Client: The target is a bacterial bifunctional deaminase-reductase C-terminal domain-containing protein, or possibly one domain of it: MGKVITHMTMSLDGFIADPNDDVGELFAWYDAGATAVPSANEDIGFHVDDADADMLAELTGNAGALVSGRRLFDVADGWGDNHPVGAPVVVVTHQPPPDAATRWPTTTFVDDVGTAISRARQMAGDRDVIIASPTIIQQALDLELVDEICVSLVPVLFGDGIRYFGPLANGHQLLDDPDRGTRAPGDTPALRHRRQNR

The starting design is an 88-residue minibinder: SNVLRFRFSMEELKKARRELFKKFGVKGAEDIDKEILKEIYEYLEKVAKEPGNGRRAFALFLIAAMLDGVEFDDPEELMRYREALRSN

Predicted structure:
């Protein structure tokens, strides 16, 4: 069964873009090597080192759908309606572009993260759903819809900007283990006691 | 390349959270003040320096970052931490 996987590249200090939504040095590794990454879009290509190529192949080789926030969609200009991974894209936004049907006819726009992931799972079948964009990832984590987290940590410092992970609204609820068995009062906050709070 | 990559199931992250909370005697994020956060990051650096602990150290780091909301504003500490992760 396919998984819901989050992936973003982030700075050492936890940012995926600066305050002006500029990714800068974070994306330098996409063009720092000699190995061409397979791309469904001839106008968007990457050249990485062999280890990065292996990682991308592992992450995206079973991708059946992608979920993106509006800002990443805008920065990428919608990938020209043809994402390099070759999978359909669902974009979460309350205000789809007015010319979306003309410019991005195969891109799906929805206004809710739960709906987006549900549509993406339907599109993906038995393949994986990959989620990008920090607020979409945060909401998916709060809804307990994420199966795996993948991080590409780049050795740069932004100092300020857009975080990959923010404080979760229901952080302890998301990360609690509701299925721990022992109920000794006051002596085990452990996994076996978490179900009543989360 | 200089990019470090980690992939965790949510079950693995929940396990890392339980380890961290037990280590510092806390029940939830609300119990973690600035002093406990400093001790957590010192512990993460120690874990990261032991051979074979890189993946575990990063899982604990992700949990701390999710709990923290505190900016990482000491570049020398961050570079030391990254180097410890890379060496494992």

What does the site look like?

Consultant: Every structure and outcome here is a prediction, with no binding measurements behind it. The binder's first strand pairs with a target strand, its L4, F6 and F8 making backbone hydrogen bonds to target L153, V151 and I149. The binder's N-terminal end lies by target W29, D49 and D52, while its third and fourth helices cover a largely nonpolar surface including target L12, V151, L157 and F165. Each swap is judged against the template, meaning the best design so far.

Client: The first step is Y81→F, in the binder's fourth helix. What happens?

Consultant: The predicted effect is positive, and F81 enters the template. The swap removes a hydroxyl and the pose shifts, but neither ring has a steady target contact at this stage, so the contacts don't explain the gain.

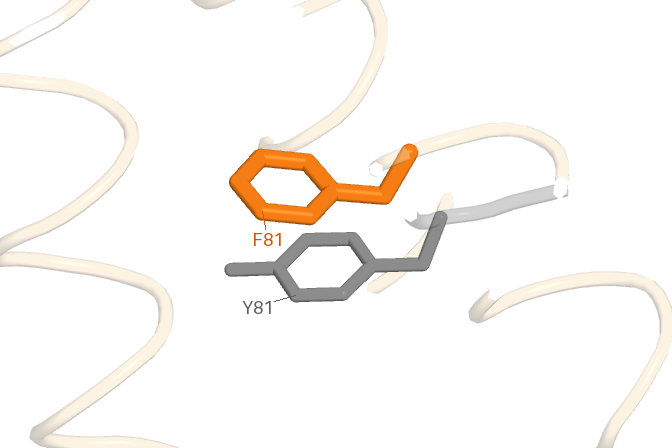
Y81→F, with the old side chain gray and the new one orange; target residues, blue in close-ups, are too distant to be drawn here. The close-ups each come from a single predicted structure, whose polar contacts are dashed; some don't hold up in repeat predictions, and the text doesn't count them.

Client: What about L62→Y, in the third helix?

Consultant: The modelled interaction gets stronger, so Y62 is kept. Leucine rests against target V151, whereas tyrosine lies against target L12 and hydrogen-bonds to its backbone. The pose shifts too: binder I63, M66 and L67 meet target V151, M10 and I149 respectively, while binder F58 leaves target V151 and L153, and binder L78 leaves target L12. A long aromatic side chain with a polar tip probably suits a greasy patch with an available backbone group, though the repacking may share the credit.

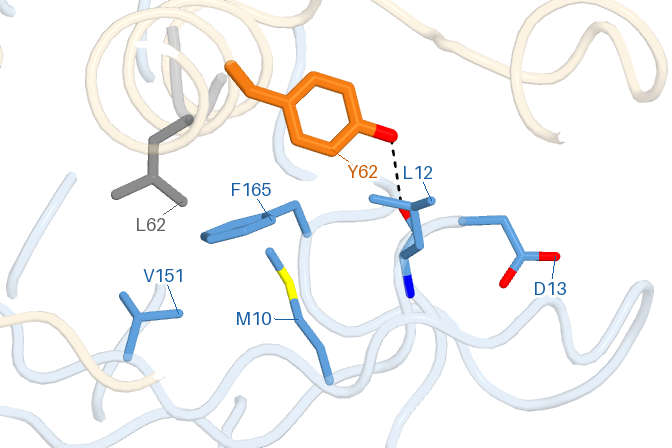
L62→Y with target M10, L12, D13, V151 and F165.

Client: And L85→K, in the fourth helix?

Consultant: The predicted effect is strongly negative, and L85 stays. Leucine only grazes target L12, and with lysine the binder cannot be placed reliably, so there are no new contacts to interpret. A charge may be unwelcome beside that nonpolar surface, or may disturb the binder's own packing.

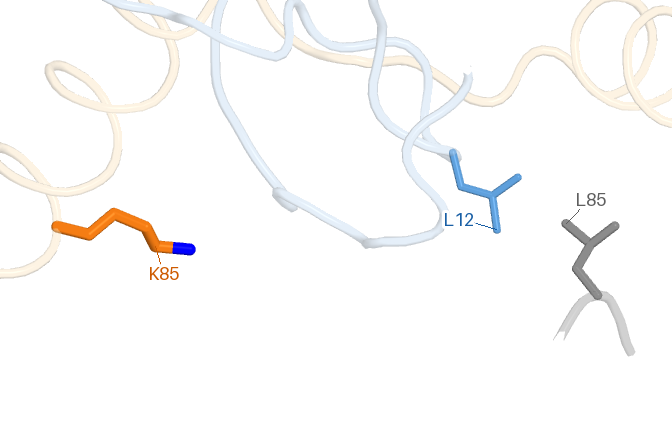
L85→K near target L12, with the variant laid onto the template's pose.

Client: How does K27→N, in a binder loop, fare?

Consultant: It weakens the modelled interaction, so the template keeps K27. The swap removes a positive charge, but neither residue touches the target consistently, which leaves the loss unexplained.

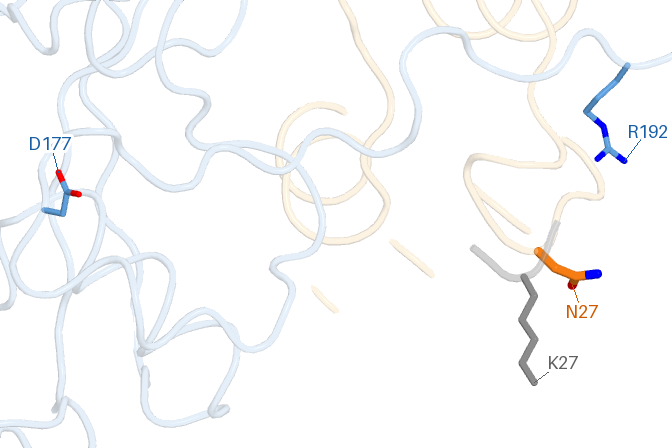
K27→N with target D177 and R192.

Client: What does E30→P, also in a loop, do?

Consultant: The predicted effect is neutral, and E30 remains. Neither residue has a lasting target contact, and the loop appears to tolerate both the lost charge and proline's stiffer backbone.

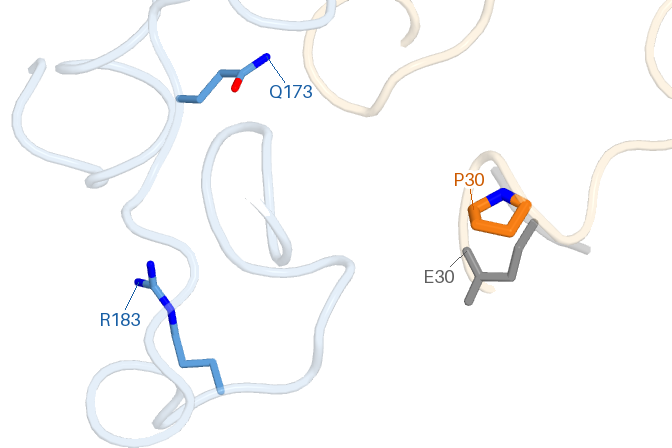
E30→P with target Q173 and R183.

Client: The next step is R5→H, on the binder's first strand. What is the result?

Consultant: The modelled interaction gets stronger, and H5 joins the template. Arginine forms a salt bridge with target D52 and lies along A51, M55 and S152. Histidine hydrogen-bonds to D52 and S152, keeps M55 and adds target W29. Its compact polar ring seems to suit a spot where polar and nonpolar groups sit together. Elsewhere, binder S1 gains a hydrogen bond to target D52, and binder V3 and E71 settle against target W29 and R163 respectively.

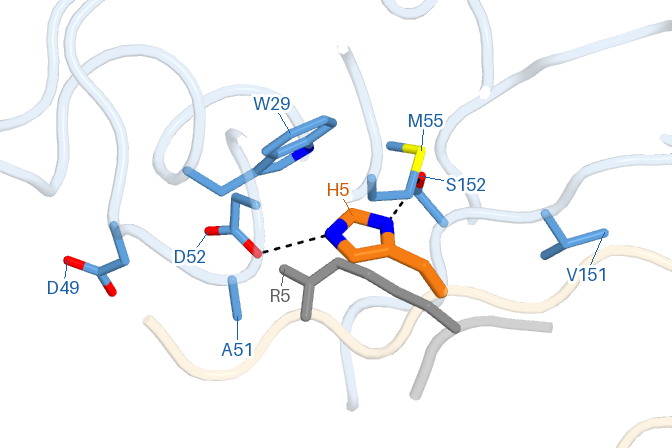
R5→H among target residues including W29, D52, M55 and S152.

Client: And V3→L, just before that strand?

Consultant: The modelled interaction gets much weaker, so V3 stays. Valine fits against target W29, S152 and V154; leucine keeps W29 and V154 but loses S152. Some contacts form elsewhere, but binder Y62 and F81 stop packing against target L12. The longer side chain may fit this niche poorly and unsettle the helices' contacts.

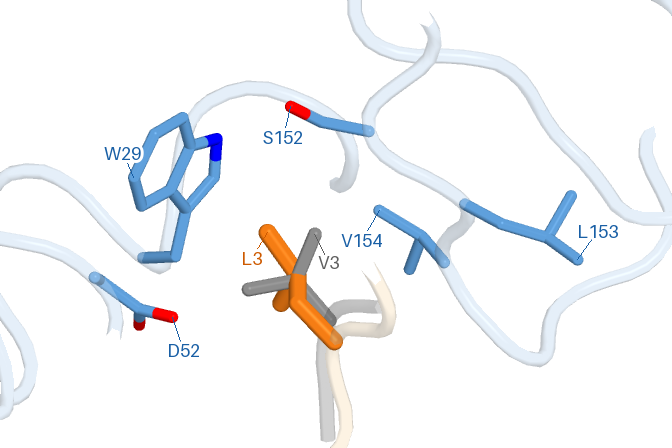
V3→L with target W29, D52, S152, L153 and V154.

Client: What happens with H5→N on the strand?

Consultant: It has a large negative predicted effect, and H5 is retained. Asparagine still hydrogen-bonds to target D52 and S152 and touches M55, but it loses W29. The pose shifts, and binder Y62 and F81 lose their packing with target L12. The hydrogen bonds apparently cannot make up for the missing ring.

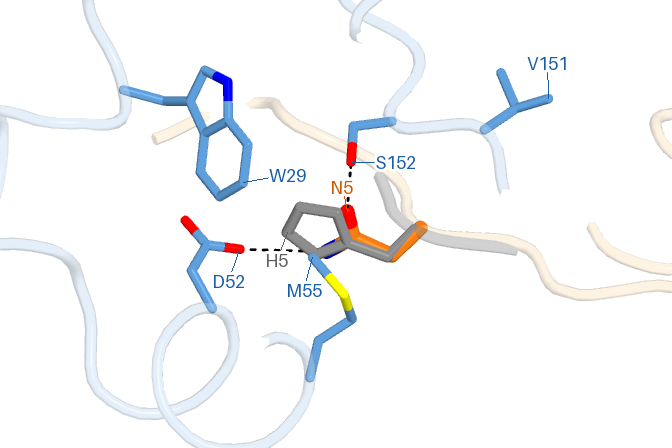
H5→N with target W29, D52, M55, V151 and S152.

Client: How about N2→S, near the binder's N-terminus?

Consultant: The modelled interaction is essentially unchanged, and the template keeps N2. Both residues lean on target P155, so either small polar side chain seems adequate.

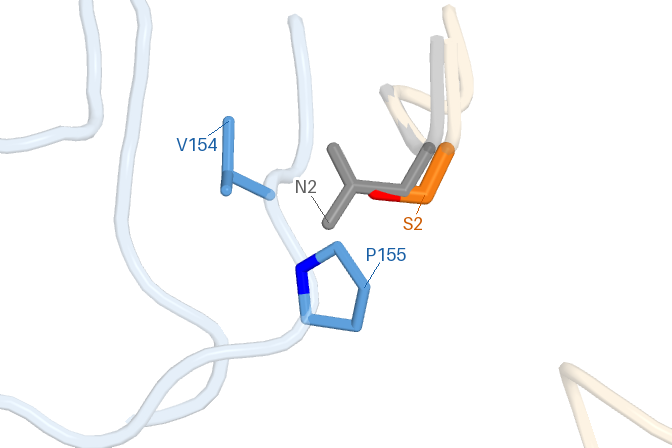
N2→S beside target V154 and P155.

Client: What follows from S9→K, at the end of the first strand?

Consultant: A much weaker modelled interaction, so S9 stays. Serine just brushes target D147 and E148, while lysine lies against E148 without forming a salt bridge. New contacts appear with target L175 and D176, but binder Y62, I63 and L67 lose their packing against target L12, V151 and L141 respectively. Lysine looks attractive beside acidic residues, yet accommodating it may cost more valuable nonpolar contacts.

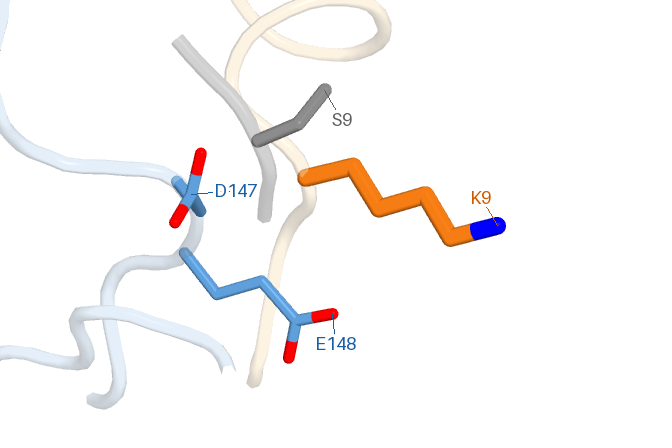
S9→K with target D147 and E148, the old binder laid onto the new pose.

Client: And E71→L, in the loop after the third helix?

Consultant: The predicted effect is negative, and E71 remains. Glutamate both touches target R163 and forms a salt bridge with it; leucine touches it but cannot pair with its charge. Binder L67 also loses target L141, and binder F81 loses target L12, so the missing salt bridge may be only part of the cause.

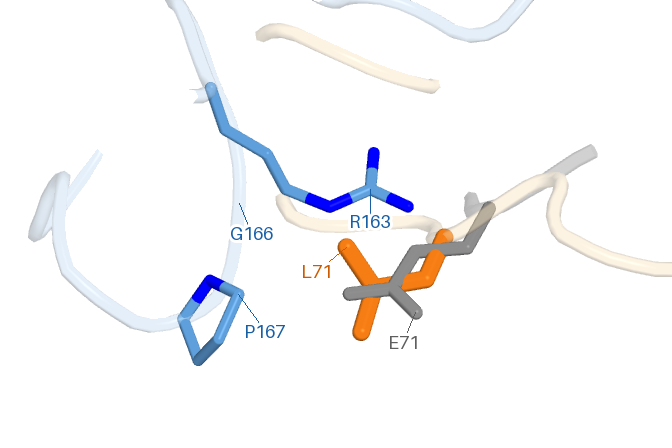
E71→L with target R163, G166 and P167.

Client: What does S1→M do at the N-terminus?

Consultant: It makes the modelled interaction far weaker, so S1 is kept. Serine hydrogen-bonds to target D49 and D52 and sits against W29, whereas methionine retains only W29. The pose shifts, trading several contacts: binder F58 returns to target V151, for instance, as binder I63 leaves it. A small hydroxyl side chain probably anchors this end to the acidic patch in a way methionine cannot.

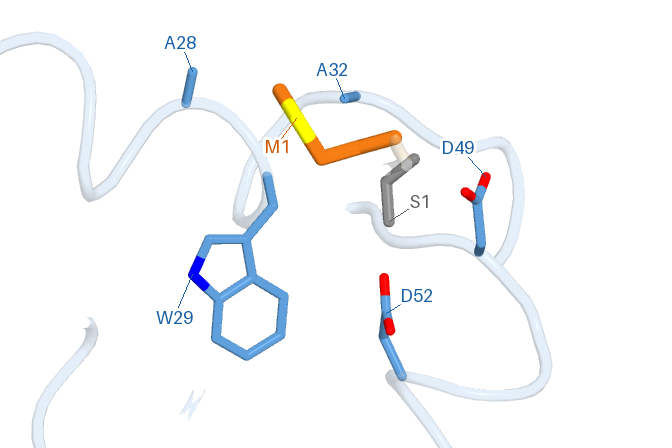
S1→M with target A28, W29, A32, D49 and D52.

Client: How does H5→I, on the strand, compare?

Consultant: The modelled interaction gets weaker, and H5 stays. Isoleucine contacts target W29, M55 and S152, but cannot make histidine's hydrogen bonds. Binder L67 and F81 also lose target L141 and L12 respectively. The setback is smaller than with asparagine, suggesting that packing against W29 matters especially, with the hydrogen bonds adding to it.

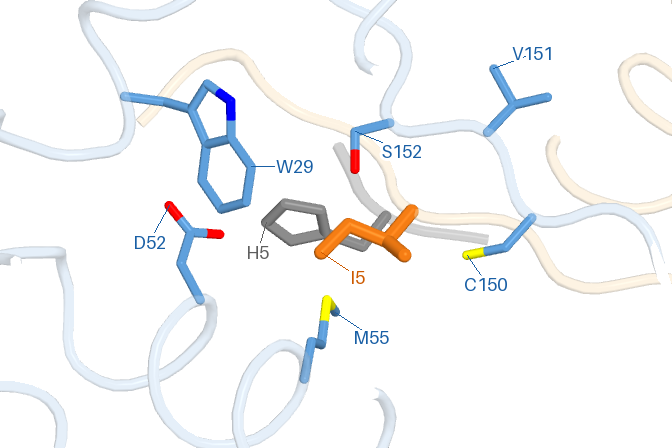
H5→I among target residues including W29, D52, M55 and S152.

Client: What about the loop swap E71→D?

Consultant: Its predicted effect is neutral, so the template keeps E71. The shorter aspartate gives up packing against target R163 but preserves the salt bridge. Taken with the leucine result, this suggests that charge matters more here than length.

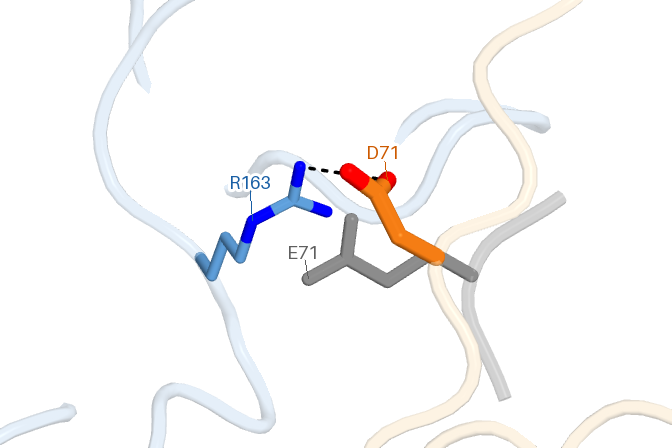
E71→D beside target R163.

Client: And R82→I, in the fourth helix?

Consultant: The modelled interaction stays about the same, and R82 remains. Arginine only skims target L12 and P155, while isoleucine nestles against both, plus V156 and L157. However, binder E71 loses its packing and salt bridge with target R163, and binder L78 loses target D13. The gains and losses plausibly cancel.

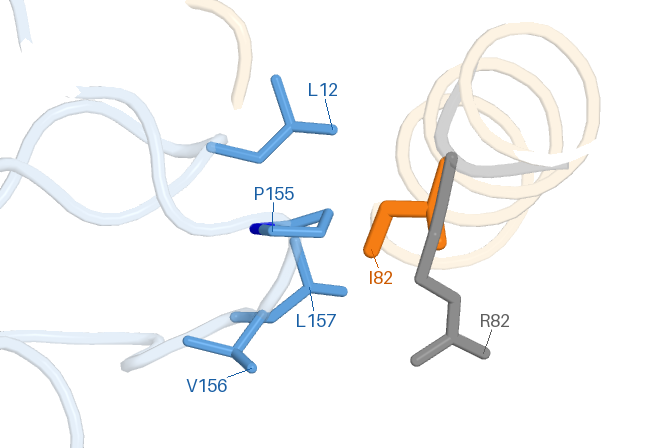
R82→I with target L12, P155, V156 and L157.

Client: Which design ranks best overall?

Consultant: The one carrying Y81→F, L62→Y and R5→H. Its modelled interaction is far stronger than the starting design's, and its interface is predicted with confidence. Its sequence is: SNVLHFRFSMEELKKARRELFKKFGVKGAEDIDKEILKEIYEYLEKVAKEPGNGRRAFALFYIAAMLDGVEFDDPEELMRFREALRSN

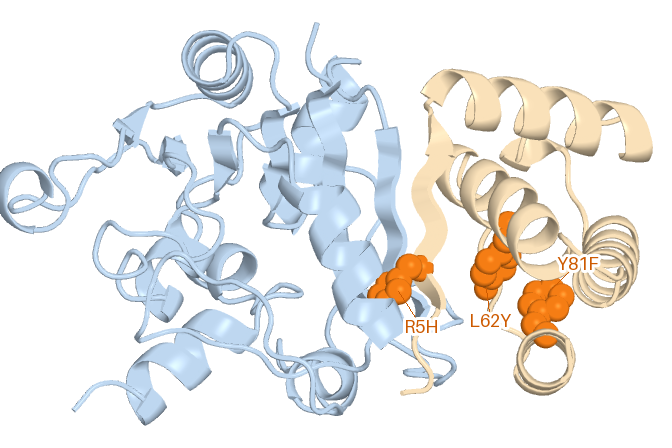
The whole final complex, with the target pale blue, the binder pale orange and the side chains that differ from the start as orange spheres.

Client: So what does this target want from a binder?

Consultant: The predictions favor a paired strand through binder L4, F6 and F8, flanked by closely fitting side chains. Near the N-terminus, they favor serine at position 1 for target D49 and D52, compact valine at 3, and histidine at 5, which combines packing against target W29 with hydrogen bonds to D52 and S152.

Across the helical face, they favor tyrosine at 62 to reach the backbone of target L12, phenylalanine at 81, which touches L12 in the final model, and an acidic residue at loop position 71 facing target R163. Binder M10, I63, L67 and L78 supply further nonpolar contacts, though no swap tests them.

The swaps at 2, 30 and 82 make little predicted difference. The predictions argue against methionine at 1, leucine at 3 or 71, lysine at 9 or 85, asparagine at 27, and side chains at 5 that offer only part of what histidine does.